Engineer: The target is a bAvd-like domain-containing protein from Bacillota, possibly just one domain of it: MESNKSNLVIYQKYMELIEYTNNILRKYPKSETFALVKECKSTLYAGLRLLIYAIKAYQKNDKLKYLNELDTNLHILKVHIRLSYKYKYISMQNYQTWSSLITNICNMLGGWINSCQKR

The starting binder is a nanobody: QVQLVETGGGLVQPGGSLRLSCTASGFTFELYIMNWVRQAPGKGLEWLSSITLDGFFSTYADSVKGRFTISRDNAKNTLYLQMNSLQPDDTAVYFCARTDFTGFKGTMAYWGQGTQVTVSS

The two are predicted to dock like this:
Amino acid sequence: MESNKSNLVIYQKYMELIEYTNNILRKYPKSETFALVKECKSTLYAGLRLLIYAIKAYQKNDKLKYLNELDTNLHILKVHIRLSYKYKYISMQNYQTWSSLITNICNMLGGWINSCQKR
Amino acid sequence: QVQLVETGGGLVQPGGSLRLSCTASGFTFELYIMNWVRQAPGKGLEWLSSITLDGFFSTYADSVKGRFTISRDNAKNTLYLQMNSLQPDDTAVYFCARTDFTGFKGTMAYWGQGTQVTVSS
């Protein structure tokens, strides 16, 4: 059984990602409001939904499904960040900080998936 | 303990190529911007190149643009510098360095011992 402490840590890291992402997206040009900004927010909040479903799921197969979908969402966010940097909406410092938040969550998620598969 | 160890230096003829490696330990390598910097005899430090944590974006000093290529393999905790069309002016000690951000400032607080590259006939 995954400990409640581990679930709390990944949840707290995801909340940090939400706060950082929302703060950065405020600075994007208005032309992106219904494009990149919308796509990024949609993916971000879909990921939160998947995380909570994974925490609450009792069945191993359901939990693994949600975890794998969350992993995919996080990789999609990495693409949004790359586009943001390419289009010069964010600094190299922003790229570093934002990407490291996502990578930390991906690493925790990988450990969680491995743990679920061995049960 | 953060450690960075450069290897791959040596003597090479003008026009030649050399590939430097920097092996990292004591930290999560994939979370940091990495840099190459050199110091020619009797001169100050010259920043050469930086690469983002995931390897997707790189920047270069004008002096090496088009001749040098920075890359990284996060699975091996290793940073690389491919140096082509080497000239005597490229003779220097080459260092890898980790960028740390504090607020809005990036600083290179952690460095390796360096590896000597000598370009001569």

Where does it sit?

Analyst: On a helical surface that includes target R82, Y85, M92, Y95, Q96, T103 and N107, which it meets with all three CDR loops. Numbering is sequential along each chain, with no antibody scheme. However plausible they sound, all structures and binding effects here are computed rather than measured.

Engineer: Classify the binder's D54L mutant as affinity-enhancing, affinity-reducing or neutral.

Analyst: Strongly affinity-reducing, by prediction. In CDR2, D54 forms a salt bridge with target R82, and both hydrogen-bonds to and rests against target Y95. Leucine can make neither polar interaction, which may be why the mutant cannot be placed reliably.

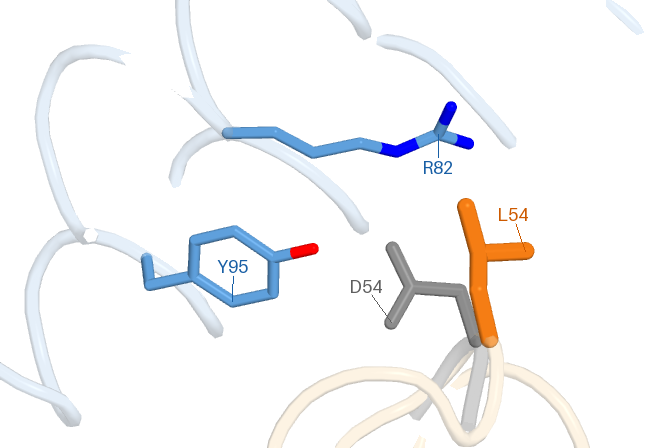
D54L laid onto the earlier pose, with the old side chain gray, the new one orange, and target R82 and Y95 blue. Only one of the repeated predictions is pictured each time, with dashes for its possible hydrogen bonds; the text follows the consensus of the predictions, so the two can differ.

Engineer: If you tried E30R, what would you anticipate?

Analyst: A decline in predicted binding. E30, in CDR1, lies against target T103 and hydrogen-bonds to target N107. Arginine is longer and oppositely charged, and may fit poorly, but its pose is too uncertain to tell.

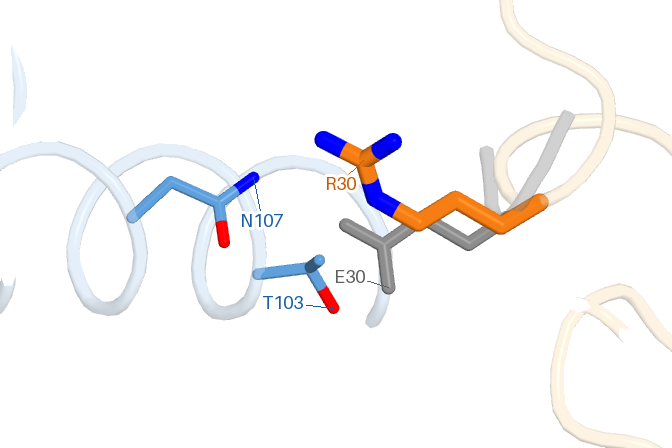
E30R beside target T103 and N107.

Engineer: Say what F57Y does to the interaction.

Analyst: Nothing notable; the modelled interaction holds. This CDR2 ring contacts target R82, Y85 and Y95. Tyrosine keeps both aromatic neighbours and hydrogen-bonds to the backbone of target R82, without evident benefit. F57 stays.

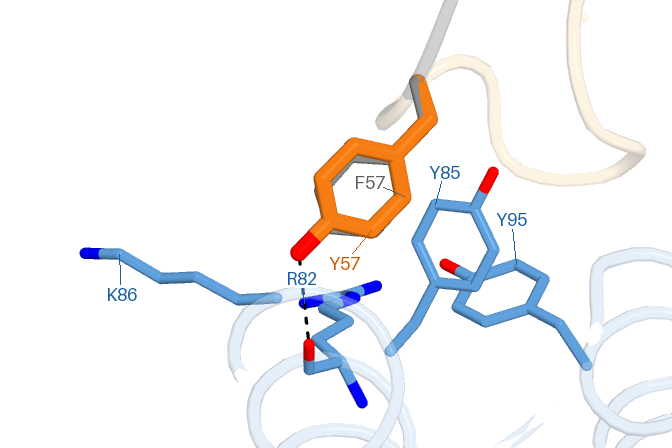
F57Y among target R82, Y85, K86 and Y95.

Engineer: Does D54M+F56N improve binding, or is it a liability?

Analyst: It's a major predicted liability, with no dependable pose. Methionine lacks the carboxylate that engages target R82 and Y95, while asparagine removes a CDR2 ring lying against that same arginine. Their shares cannot be separated.

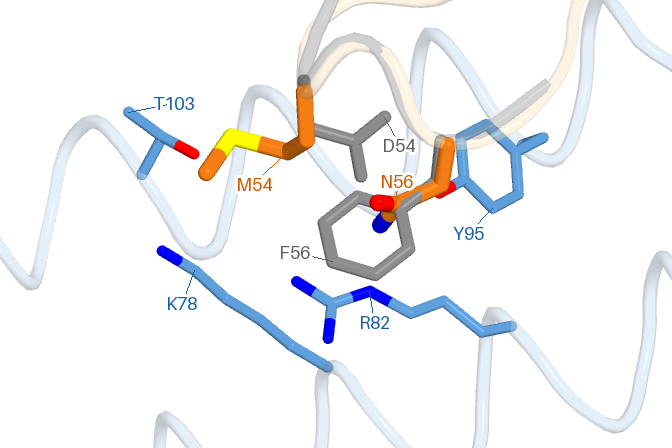
D54M+F56N laid onto the earlier pose, with target K78, R82, Y95 and T103.

Engineer: Consider I33L. Does it raise, lower or preserve binding?

Analyst: It raises predicted binding greatly, giving the best design so far. Either side chain at this CDR1 position touches target M92 and Q96, but the neighbours adjust. Binder T52 reaches target M92, binder F57 reaches target K86, and binder L53 gains a backbone hydrogen bond to target Q96. Binder L31 and L53 lose packing on target S100 and Y95, respectively. Moving the side chain's branch point may let the loops seat better.

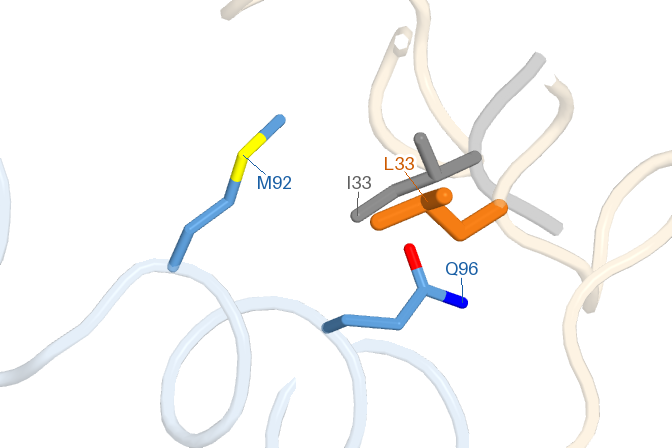
I33L beside target M92 and Q96.

Engineer: With I33L carried forward, how would you classify T52M?

Analyst: Affinity-reducing, in the model. T52 in CDR2 sits against target M92 and Y95. Methionine keeps both and adds target Y85, but binder F57 loses target K86 and binder T59 loses target M92. The longer chain may displace its neighbours, and T52 stays.

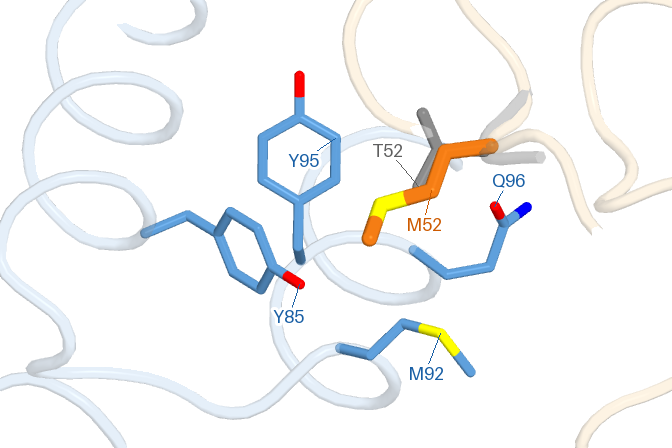
T52M among target Y85, M92, Y95 and Q96.

Engineer: What would you anticipate from D54G?

Analyst: A steep predicted decline, leaving the pose unresolved. In the best design so far, binder D54 touches and hydrogen-bonds to target Y95. Glycine removes that side chain and may also make the loop floppier.

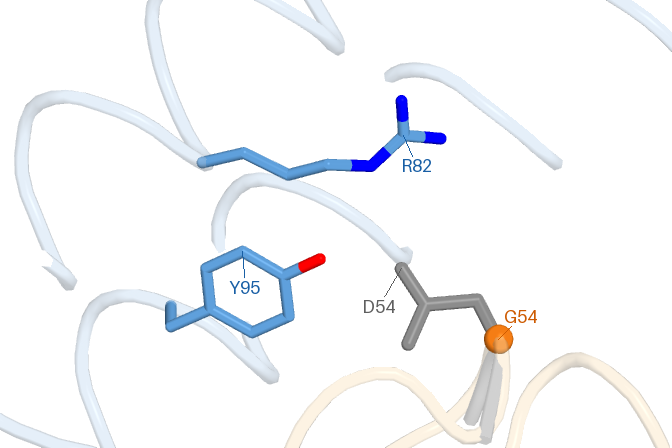
D54G laid onto the earlier pose, with target R82 and Y95.

Engineer: What does I51W+L53F do to the interaction?

Analyst: It is predicted to loosen it severely. In CDR2, I51 only grazes target M92, whereas L53 nestles against target Q96, S99 and S100. Either larger ring might crowd the loop or the interface, but there is no trustworthy pose to settle it.

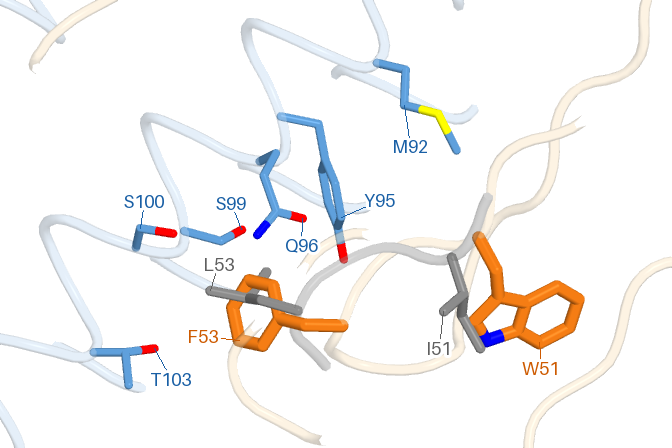
I51W+L53F with target M92, Y95, Q96, S99, S100 and T103.

Engineer: Is L31Q+F57Y an improvement or a liability?

Analyst: A liability, as computed. In CDR1, glutamine keeps leucine's contacts with target Q96, T103 and N104 and adds a hydrogen bond to target S100. The tyrosine bonds to target R82's backbone but loses target K86, and binder D54 regains its salt bridge. These added polar contacts do not explain the decline, and neither edit is kept.

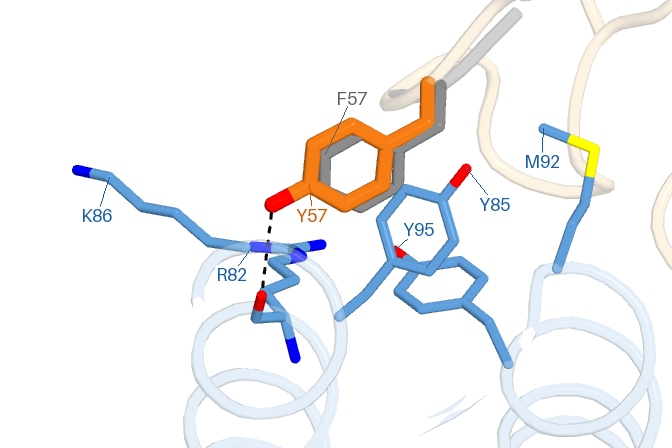
F57Y with target R82, Y85, K86, M92 and Y95.

Engineer: Does Y32F+D54I raise, lower or preserve binding?

Analyst: It lowers predicted binding sharply, and no reliable pose emerges. Y32 in CDR1 only brushes target Q96, and phenylalanine removes just its hydroxyl. Isoleucine cannot replace the hydrogen bond from binder D54 to target Y95. The earlier single edits at position 54 make that the likelier cause, though neither edit is isolated here.

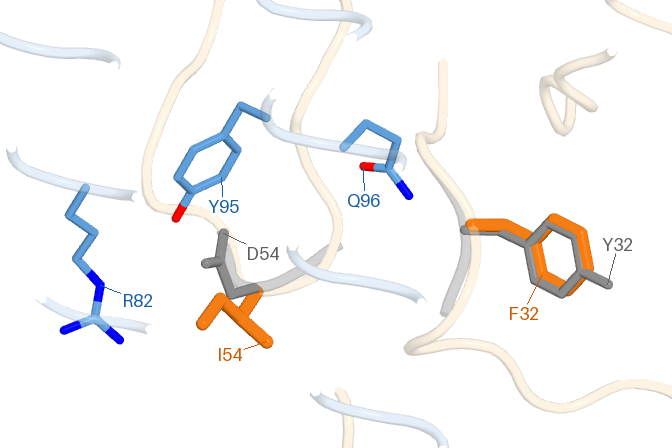
Y32F+D54I laid onto the earlier pose, with target R82, Y95 and Q96.

Engineer: Classify L53N as affinity-enhancing, affinity-reducing or neutral.

Analyst: Affinity-enhancing, by prediction, and this becomes the best design so far. Asparagine keeps the backbone hydrogen bond to target Q96, gives up packing on target S100, and adds hydrogen bonds to target S99 and T103. Binder D54 also bonds to target S99. This hydroxyl-rich patch seems to suit a compact amide better than a hydrocarbon.

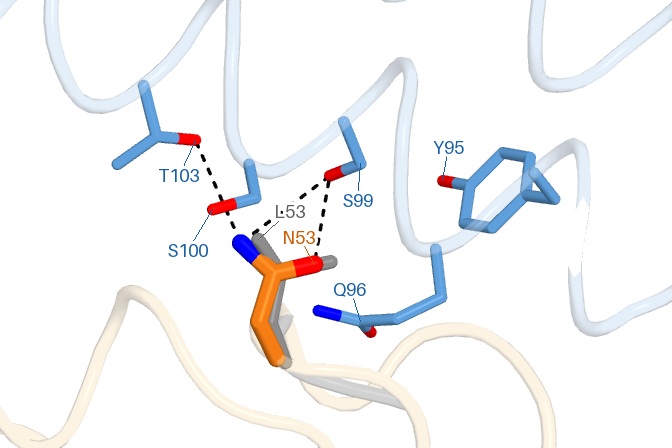
L53N among target Y95, Q96, S99, S100 and T103.

Engineer: On top of I33L+L53N, what would you anticipate from L31S?

Analyst: A large decline in modelled binding. Serine preserves the backbone hydrogen bonds to target Q96 and S100, but trades leucine's packing against target T103 and N104 for a hydrogen bond to the latter. Binder E30 gains contact with target T103, while binder D54 loses its bond to target S99. The new bond apparently cannot repay the lost nonpolar bulk, and L31 stays.

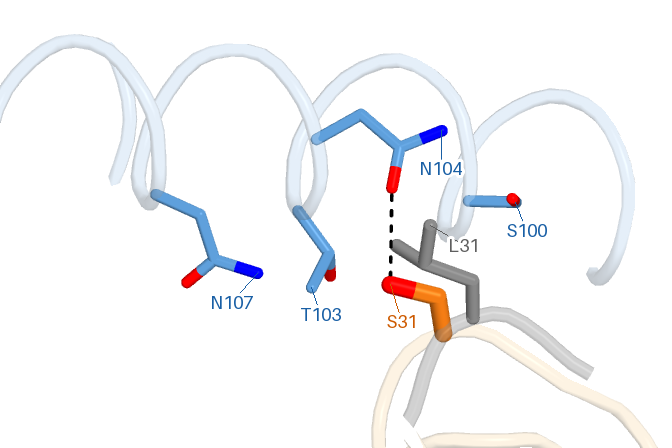
L31S with target S100, T103, N104 and N107.

Engineer: Say what E30N+F101N does to the interaction.

Analyst: It tightens the predicted interaction, and both edits join the best design so far. Binder N30 keeps the hydrogen bond to target N107 and settles against target T103. In CDR3, F101 lies against target Q93 and Q96, while its replacement finds no lasting partner. Instead, binder T102 gains a backbone hydrogen bond to target Q96, and binder F104 exchanges its backbone bond to target Q93 for packing against target M92 and Q93. The loop may resettle favorably, but neither edit can take the credit alone.

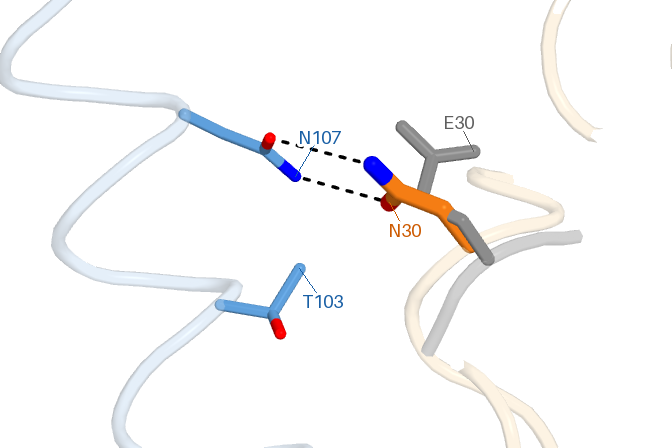
E30N beside target T103 and N107.

Engineer: Does D54N improve binding, or is it a liability?

Analyst: It's a severe predicted liability, and the binder's placement becomes uncertain. Binder D54 now hydrogen-bonds to target Y95 and S99. Asparagine is almost the same shape and can still hydrogen-bond, which suggests that the charged carboxylate itself matters.

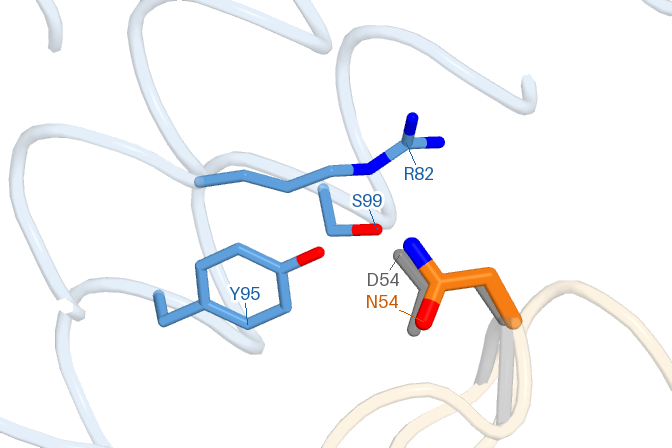
D54N laid onto the earlier pose, with target R82, Y95 and S99.

Engineer: Consider N30W+F104S. Does it raise, lower or preserve binding?

Analyst: It lowers computed binding greatly. Tryptophan touches target T103 and N107 but forfeits the hydrogen bond to the latter. Serine gives up the CDR3 ring's contacts with target M92, Q93 and Q96. Although binder L31 gains packing against target S100, binder N53 loses its bond to target T103 and packing against target S99, and binder T102 loses its bond to target Q96. Either edit could contribute.

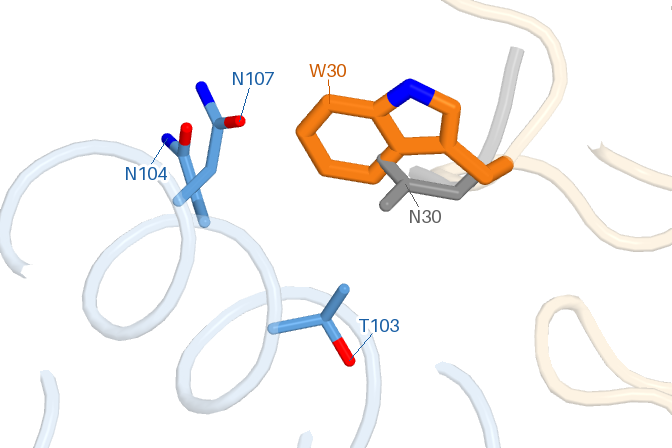
N30W beside target T103, N104 and N107.

Engineer: How would you classify the N53L+D54Y mutant?

Analyst: Strongly affinity-reducing, in the model, with no credible pose. Restoring leucine removes the amide that bonds to target S99 and T103, while tyrosine puts a bulky ring where the carboxylate meets target Y95 and S99. Together they probably dismantle CDR2's polar network.

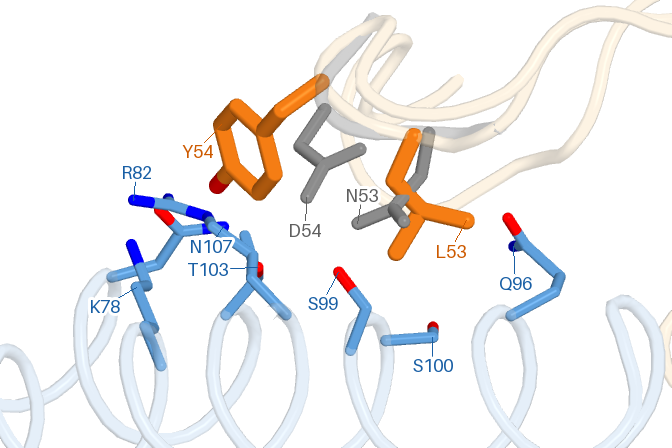
N53L+D54Y laid onto the earlier pose, with target K78, R82, Q96, S99, S100, T103 and N107.

Engineer: If you tried K105N, what would you anticipate?

Analyst: Essentially no change in predicted binding. K105 in CDR3 leans on target Q93. Asparagine makes no persistent contact, and binder F104 slips off target M92, so both contacts appear dispensable. K105 stays.

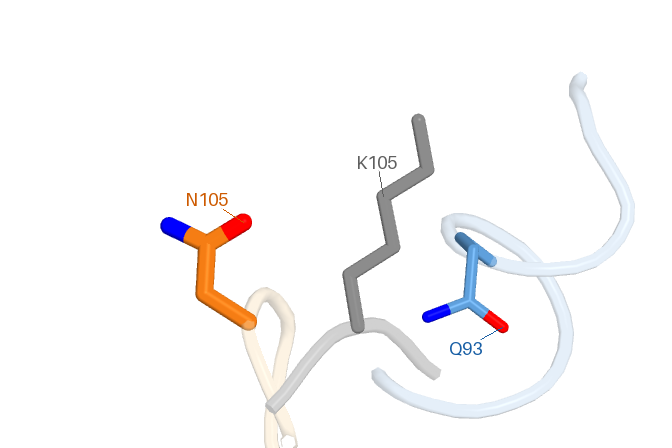
K105N beside target Q93.

Engineer: Which design ranks best overall?

Analyst: E30N+I33L+L53N+F101N, which is predicted to bind far better than the start and has a confidently modelled interface. Its sequence is: QVQLVETGGGLVQPGGSLRLSCTASGFTFNLYLMNWVRQAPGKGLEWLSSITNDGFFSTYADSVKGRFTISRDNAKNTLYLQMNSLQPDDTAVYFCARTDNTGFKGTMAYWGQGTQVTVSS

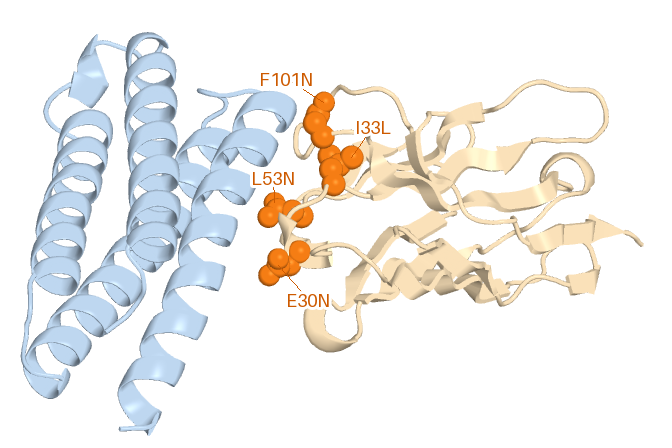
The whole final complex, with the target pale blue, the binder pale orange, and the side chains of E30N+I33L+L53N+F101N as orange spheres.

Engineer: So what does this target want from a binder?

Analyst: Above all, the predictions favor aspartate at binder position 54, bonding to target Y95 and S99, with asparagine at 53 reaching target S99 and T103. In CDR1, they favor leucine at 33 against target Q96, leucine at 31 over target T103 and N104, and probably a modest hydrogen-bonding side chain at 30 for target N107. Binder position 57 accepts phenylalanine or tyrosine against target Y85 and Y95. Binder F56 and F104 appear worth keeping against target R82 and Q96, respectively, though that evidence comes from paired edits.

The predictions argue against replacing binder D54, even with asparagine, against making position 31 small and polar, and against adding bulk at 51 to 53. An extra hydrogen bond is not enough to expect a gain, especially when it costs packing.